The target was citrate lyase holo-[acyl-carrier protein] synthase from Negativicutes.

Target sequence: MDTLFSGIEITLQEVLKNKEARAALQRELLAQYKAPIISFTINMPGQVKLSPASRFLHKTGLERLKKSLEAAGLSIHAIQTVENNTGPEAFFSVAAEARLLKKIACQVEDEDEVGRLFDMDVLAMDGVPISRTTLKLPQRKCFICEQVAAVCARSRRHTSAELLAKIKQIIMAVQG

Starting minibinder: DKEIPIWLLASDNEDNKEAGVYQIVRLFDKASEEEKKLIKRLYKIFKIQKYKKYVKKLKKFFN

Co-folded model of the target and the binder:
Amino acid sequence: MDTLFSGIEITLQEVLKNKEARAALQRELLAQYKAPIISFTINMPGQVKLSPASRFLHKTGLERLKKSLEAAGLSIHAIQTVENNTGPEAFFSVAAEARLLKKIACQVEDEDEVGRLFDMDVLAMDGVPISRTTLKLPQRKCFICEQVAAVCARSRRHTSAELLAKIKQIIMAVQG
Amino acid sequence: DKEIPIWLLASDNEDNKEAGVYQIVRLFDKASEEEKKLIKRLYKIFKIQKYKKYVKKLKKFFN
């Protein structure tokens, strides 16, 4: 229906293979740069993960994250991007404490409605993601309603069509 | 919705993963054998300690 969301539908088997490959790449980057990683993907509903929408959102988030890290005076060792049908991915190896990186990533995620679609996981040197709860940071809000995102998702209050319609509105507002 | 939301569990999004764990605890007995296999594989990927209030129930599905 909407070319903004057009792409190839993926299977759960493709997702599982991607998660395994991503974990391997993350281990390689941790070993190579000896620094925490920001692992960045887009929270795209449905089975089409690579689309004009997800490419635009990912490009926007890359620019915002890079600028935020630079504004904090942090040195980025490497930025590696991967793009396949499971969606756009990026990995920032950054010379900083993992807790600081998580605070910055959360600020980018919380900046506006576009940021609510970013998934910016921070992996410490042990490869374990740092959670918002561990840092006593606010839980994320649903990008459609006022509820905490996890509570809204577990109720399955919104259909894929409703979620995509809201994502289109968010993209149009930023481009407009 | 009565369908097992395996896609939530497979998500990279932390809130979607938490939602998936919640729904699996409630709906696992209704899953097909193929769905149960996928859930078990995804469970190996999870850091289960993060979801302590579901840990006891989740262990039942994998023993």

Every structure and binding effect described here was computed, not measured.

## Variant 1

Per the model, binding fell after Asp1Phe, Asp15Ala and Asn16Leu, so the starting design remained the current lead. In the binder's second helix, Asp15 had rested against target Ala149 and Ala150, and Asn16 had hydrogen-bonded to target Asn43. Leucine cannot make that side-chain bond, but the variant had no reliable pose, and no single substitution could be blamed.

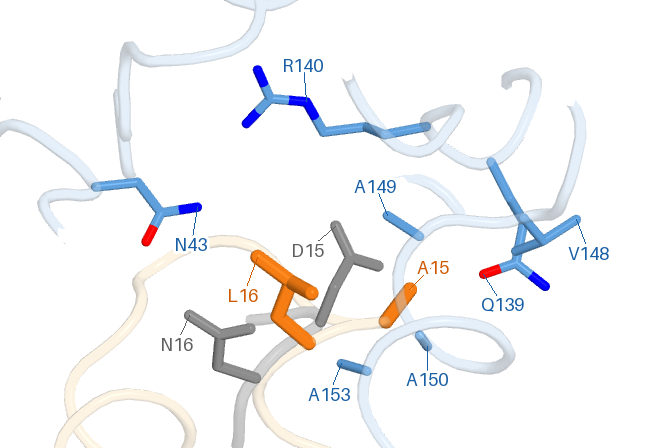
Asp15Ala and Asn16Leu laid onto the earlier pose near target Asn43, Ala149 and Ala150, with old side chains gray, new ones orange and target residues blue. These views use one predicted model apiece and draw its polar contacts as dashes; the text goes by what most predictions agree on, which may be fewer bonds.

## Variant 2

Arg41Leu seemed to hurt predicted binding and was dropped. From the binder's third helix, Arg41 had hydrogen-bonded to target Gln13, lain against Leu16 and formed a salt bridge with Glu20. Leucine offers neither polar interaction, which may be why the model could not place the variant confidently.

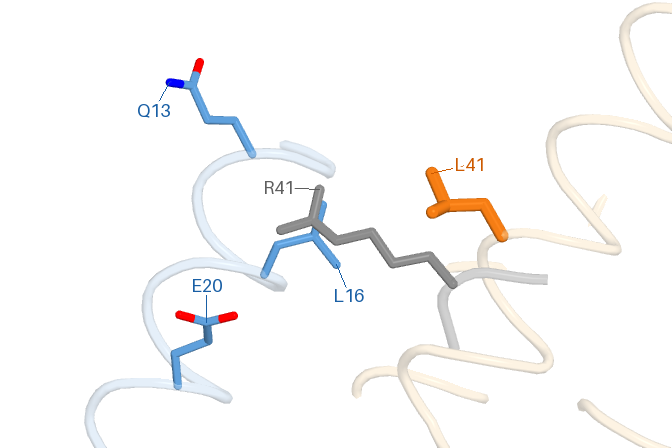
Arg41Leu beside target Gln13, Leu16 and Glu20.

## Variant 3

The predicted affinity of the Asn13Asp variant came out behind the current lead's, and its pose was uncertain. Asn13, in the loop after the binder's first helix, had touched target Asn43 and hydrogen-bonded to Asp119. Replacing its amide with a carboxylate probably traded a hydrogen-bond donor for repulsion from Asp119.

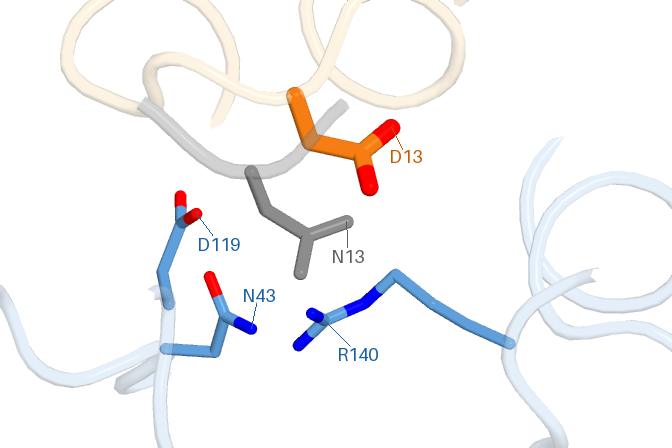
Asn13Asp beside target Asn43, Asp119 and Arg140.

## Variant 4

After Lys2Trp, Trp7Phe and Asn13Thr, modelled binding dropped sharply, with no dependable pose. Binder Lys2 had lacked a steady partner, but Trp7 in the first helix had covered target Ile10, Thr11, Leu12, Val15 and Gln47. A smaller ring there and the loss of the Asn13 amide were both plausible causes.

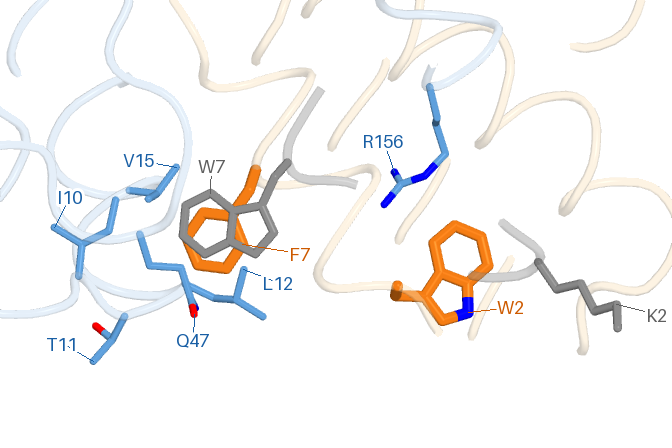
Trp7Phe and Lys2Trp, with target Ile10, Thr11, Leu12, Val15, Gln47 and Arg156.

## Variant 5

Arg41Tyr appeared to weaken binding in the prediction and was not kept. Tyrosine may have been unable to reproduce arginine's bonds to target Gln13 and Glu20, though the pose was too uncertain to tell.

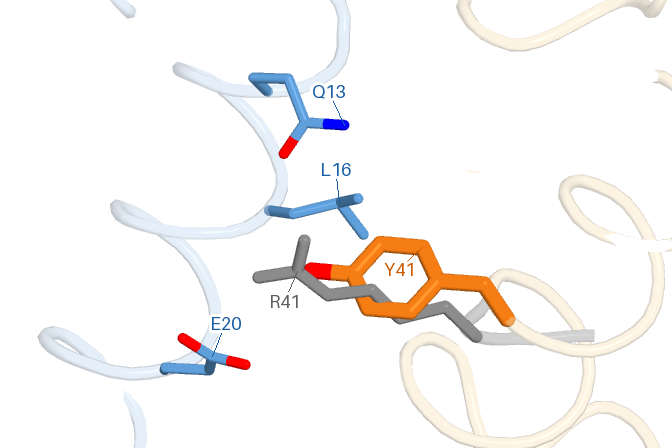
Arg41Tyr laid onto the earlier pose, beside target Gln13, Leu16 and Glu20.

## Variant 6

With Arg41Gln and Lys50Gly, computed affinity came out far ahead, and this variant became the current lead. Binder Gln41 kept only the contact with target Leu16, so arginine's salt bridge was evidently dispensable here. In the loop after the third helix, Lys50 had only grazed target Ser131, and Gly50 brushed Val128 and Pro129.

The new contacts came from neighbouring binder Tyr51, which hydrogen-bonded to target Asp121 and settled against Pro129. Glycine's flexibility may have helped it get there, but the two substitutions were not tested separately.

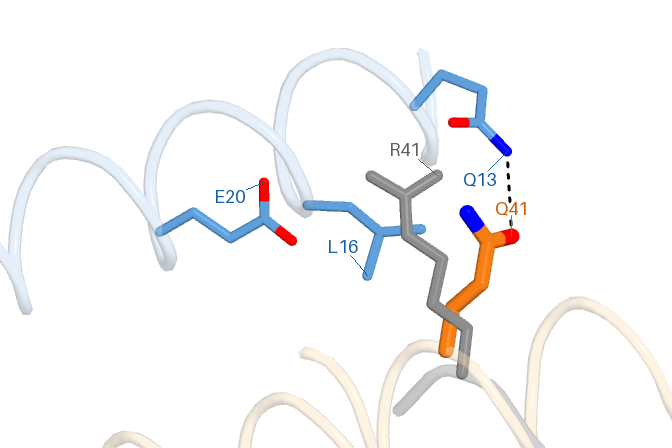
Arg41Gln beside target Gln13, Leu16 and Glu20.

## Variant 7

Per the model, Gln41Trp moved binding upward, and it was carried into the current lead. Where glutamine had reached only target Leu16, tryptophan spread along the target helix over Gln13, Leu16, Lys17 and Glu20, and hydrogen-bonded to Glu20. Its broad ring and well-placed NH probably supplied a combination that leucine and tyrosine had not. Elsewhere, binder Asp12 gained a hydrogen bond to target Thr41, and the Asn13 backbone gained one to target Asp119.

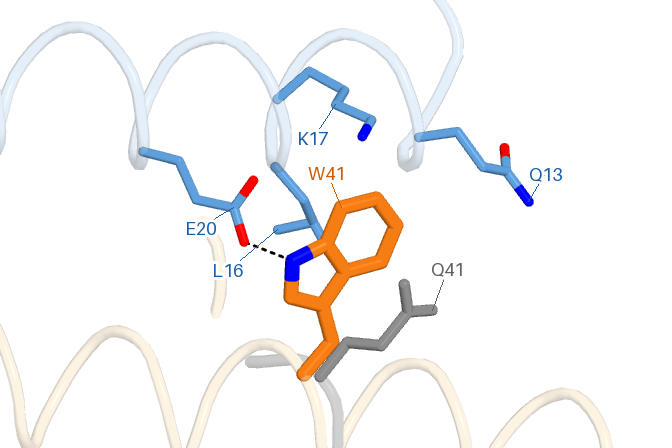
Gln41Trp beside target Gln13, Leu16, Lys17 and Glu20.

## Variant 8

Lys2Asn with Ala10Glu seemed to hurt predicted binding badly, and both were dropped. Binder position 2 lost only a faint contact with target Arg156. Glu10, ending the first helix, kept the backbone bond to target Lys19, touched Val15 and formed a salt bridge with Lys49. However, binder Trp7 lost its packing on target Ile10, Thr11 and Leu12, suggesting that the larger neighbour disturbed something more valuable than it added.

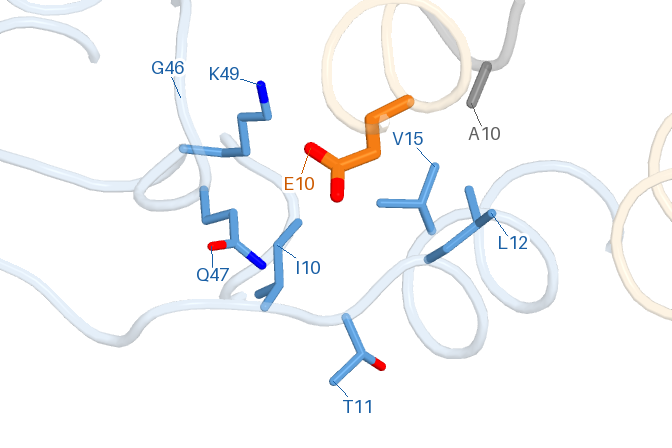
Ala10Glu among target Ile10, Thr11, Leu12, Val15 and Lys49.

## Variant 9

The expected affinity of the Glu18Lys variant came out about even with the current lead, which stayed unchanged. Either residue in the binder's second helix leaned on target Ala150, so charge seemed to matter little here.

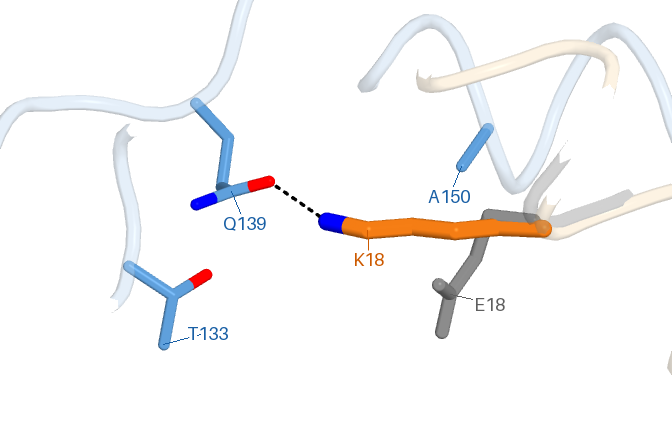
Glu18Lys near target Thr133, Gln139 and Ala150.

## Variant 10

Modelled binding fell steeply after Gln49Glu and Gly50Lys, and neither was kept. Binder Gln49, ending the third helix, had only skimmed target Lys19, Ala23 and the Gly127 to Pro129 stretch, which Gly50 also brushed. Such light contacts did not explain the loss, and the variant gave no trustworthy pose.

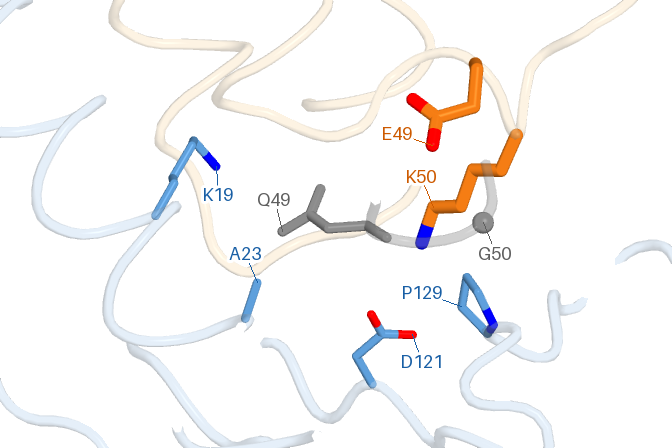
Gln49Glu and Gly50Lys laid onto the earlier pose, near target Lys19, Ala23, Asp121 and Pro129.

## Variant 11

Leu38Met seemed not to matter for predicted binding and was not adopted. In the binder's third helix, leucine had touched target Gln13, and methionine reached Leu12 and Leu16 as well. Binder Trp7 meanwhile lost target Ile10, perhaps cancelling the gain.

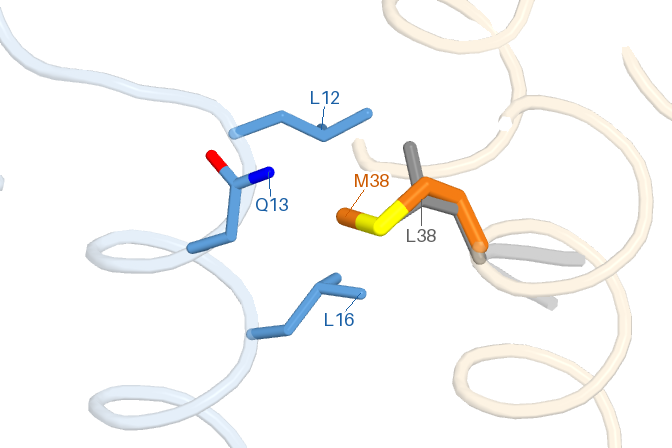
Leu38Met beside target Leu12, Gln13 and Leu16.

## Variant 12

With Ala10Val and Ser11Asn, computed affinity came out far behind the current lead's. Binder Val10 touched target Val15, and Asn11 hydrogen-bonded to target Asn43, which serine had scarcely reached. But position 10 lost its backbone bond to target Lys19, and binder Asp12 lost its hold on target Thr41. This tight junction of helix and loop may have had little room for larger residues.

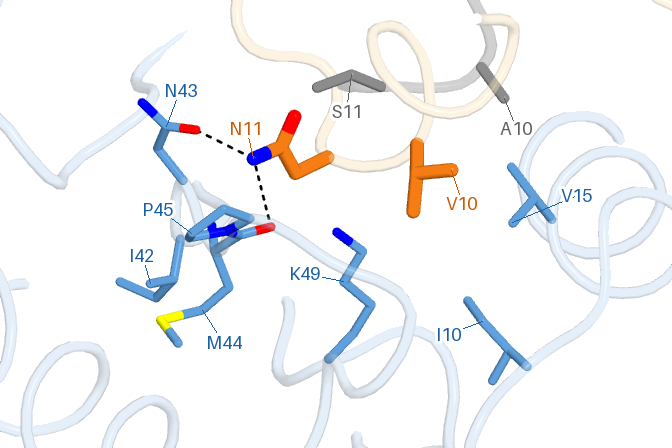
Ala10Val and Ser11Asn near target Val15, Asn43 and Lys49, with the old binder laid onto the new pose.

## Variant 13

Per the model, binding dropped a long way after Leu8Met, Glu14Trp and Gln49Lys, and all were discarded. Met8 and Lys49 firmed up light contacts with target Ala153 and Ala23, respectively. At binder position 14, tryptophan exchanged contact with target Ser131 for Pro129 and a hydrogen bond to Asp121. Binder Asp15 also gained a salt bridge to target Arg140.

Against this, binder Lys17 came close to the like-charged target Lys19, and binder Glu18 left target Ala150. These changes may have contributed, but hardly explained so large a fall.

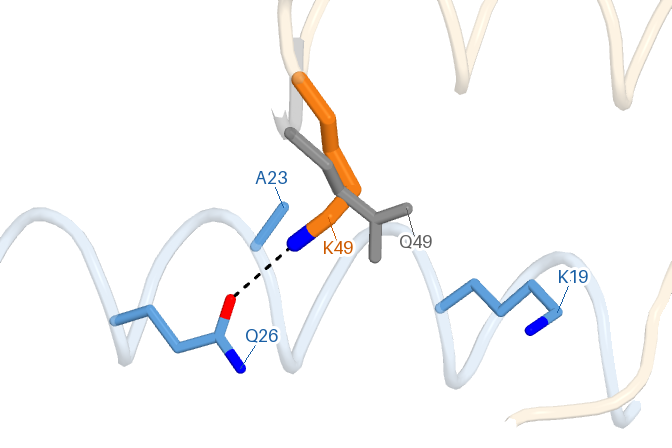
Gln49Lys near target Lys19, Ala23 and Gln26.

## Variant 14

Lys2Leu with Trp41Arg appeared to weaken predicted binding, so the current lead stood. Binder Leu2 found no steady partner. Arg41 recovered its bonds to target Gln13 and Glu20 but covered less of that helix than tryptophan had. The bonds gained alongside Trp41, to target Thr41 and Asp119, disappeared, as did one from the binder Glu3 backbone to target Arg156. This fitted a preference for tryptophan, although Lys2Leu could have contributed.

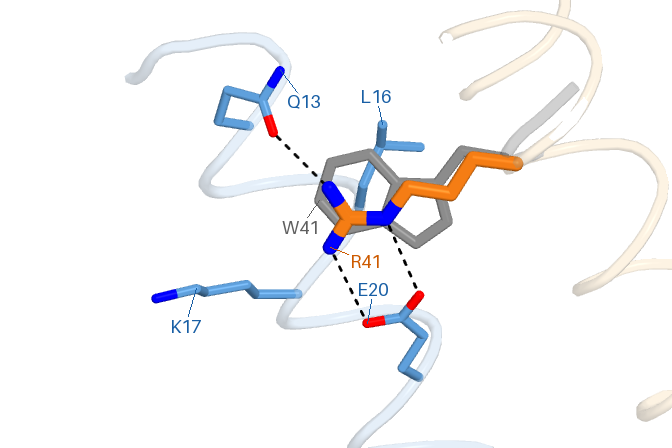
Trp41Arg beside target Gln13, Leu16, Lys17 and Glu20.

## Variant 15

The predicted affinity of the Gln23Glu and Gly50Lys variant came out far behind, with no convincing pose. Gln23, in the binder's second helix, had hydrogen-bonded to the backbone of target Arg154. A carboxylate facing a backbone carbonyl would be unfavourable, but its effect could not be separated from that of Lys50.

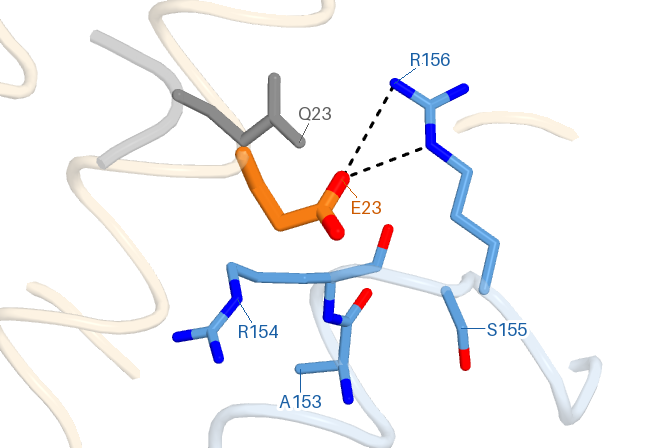
Gln23Glu beside target Ala153, Arg154, Ser155 and Arg156.

## Variant 16

Modelled binding went down after Asp12Arg and Ile48Met, and neither was kept. Binder Asp12 had formed salt bridges with target Lys19 and Arg22. Arginine found target Asn18, Thr86 and Glu89 instead, but sat near the like-charged Arg22, and the binder Asn13 backbone lost its bond to target Asp119. Met48, in the third helix, packed more fully than isoleucine had, against target Glu20, Ala23 and Arg27. The charge reversal was the likelier liability.

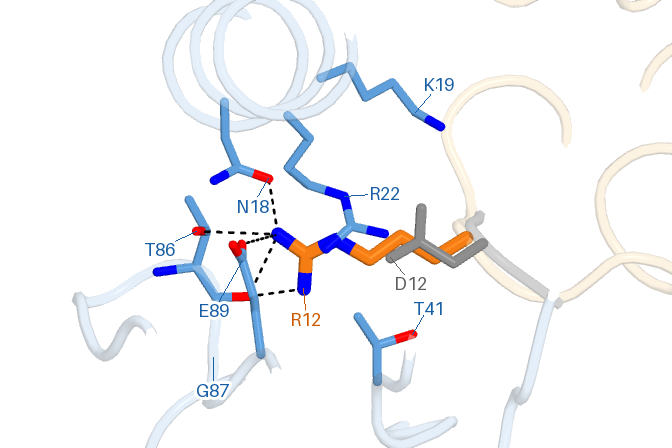
Asp12Arg among target Asn18, Lys19, Arg22, Thr41, Thr86 and Glu89.

## Variant 17

Ile4Ala, Gln23Leu and Gly50Lys together seemed to help predicted binding, and all were carried forward. Binder Ala4 just grazed target Arg156, where isoleucine had made no steady contact. Leu23 gave up glutamine's hydrogen bond and lay against target Arg154 and Arg156, whose long aliphatic stems can accommodate a nonpolar neighbour. Binder Leu8 joined it on Arg156.

Lys50 now hydrogen-bonded to the backbone of target Asp126 and rested on Val128. Having accompanied two large losses earlier, this lysine apparently depended on context or had not caused them. No one substitution could be credited.

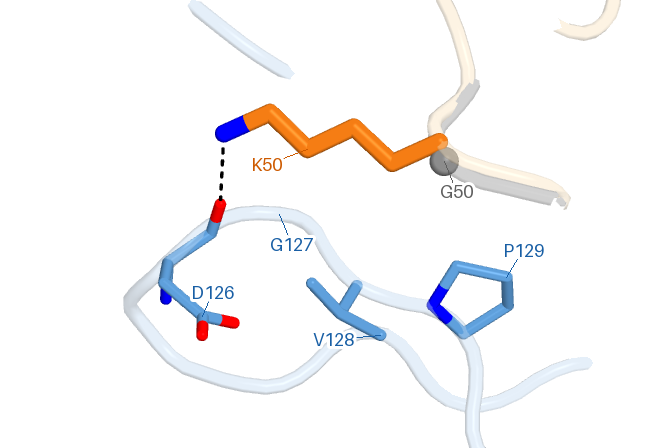
Gly50Lys beside target Asp126, Gly127, Val128 and Pro129.

## The resulting design

Variant 17 was the best overall, with a confidently modelled interface and predicted binding far better than the start's. Since Lys50 had returned, it differed from the start only by Ile4Ala, Gln23Leu and Arg41Trp.

Final sequence: DKEAPIWLLASDNEDNKEAGVYLIVRLFDKASEEEKKLIKWLYKIFKIQKYKKYVKKLKKFFN

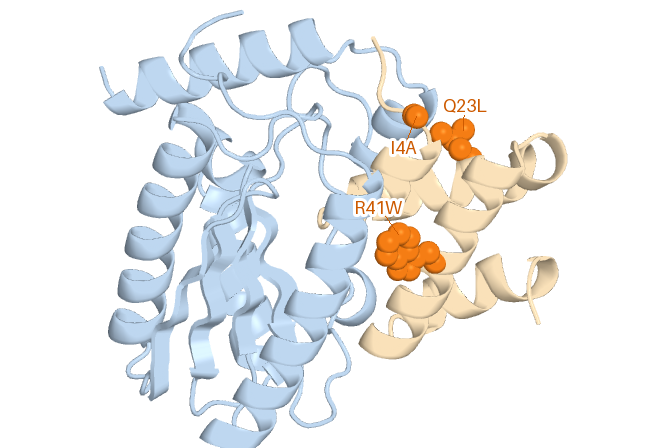
The final complex, with the target pale blue, the binder pale orange and side chains that differ from the start shown as orange spheres.

## What the target wants

The predictions favoured two tryptophans on the binder: Trp7 over target Ile10, Thr11, Leu12 and Val15, and Trp41 along target Gln13 to Glu20. Trp41 had the clearest support, having been introduced alone. In the binder's first loop they favoured an acid at 12 for target Lys19 and Arg22, and an amide at 13 for target Asp119. The best design also used Asn16 against target Asn43, Leu23 against target Arg154 and Arg156, and Tyr51 against target Asp121 and Pro129, though none was tested alone.

Binder position 18 tolerated either charge, 38 took leucine or methionine, and 50 worked as glycine or lysine in the right company. The predictions argued against an acid at 13 and leucine or tyrosine at 41. Less certainly, because other substitutions came along, they disfavoured a smaller ring at 7, larger residues at 10 and 11, a positive charge at 12 and an acid at 23. New contacts seldom paid in the model when established ones around binder residues 7 to 13 were lost.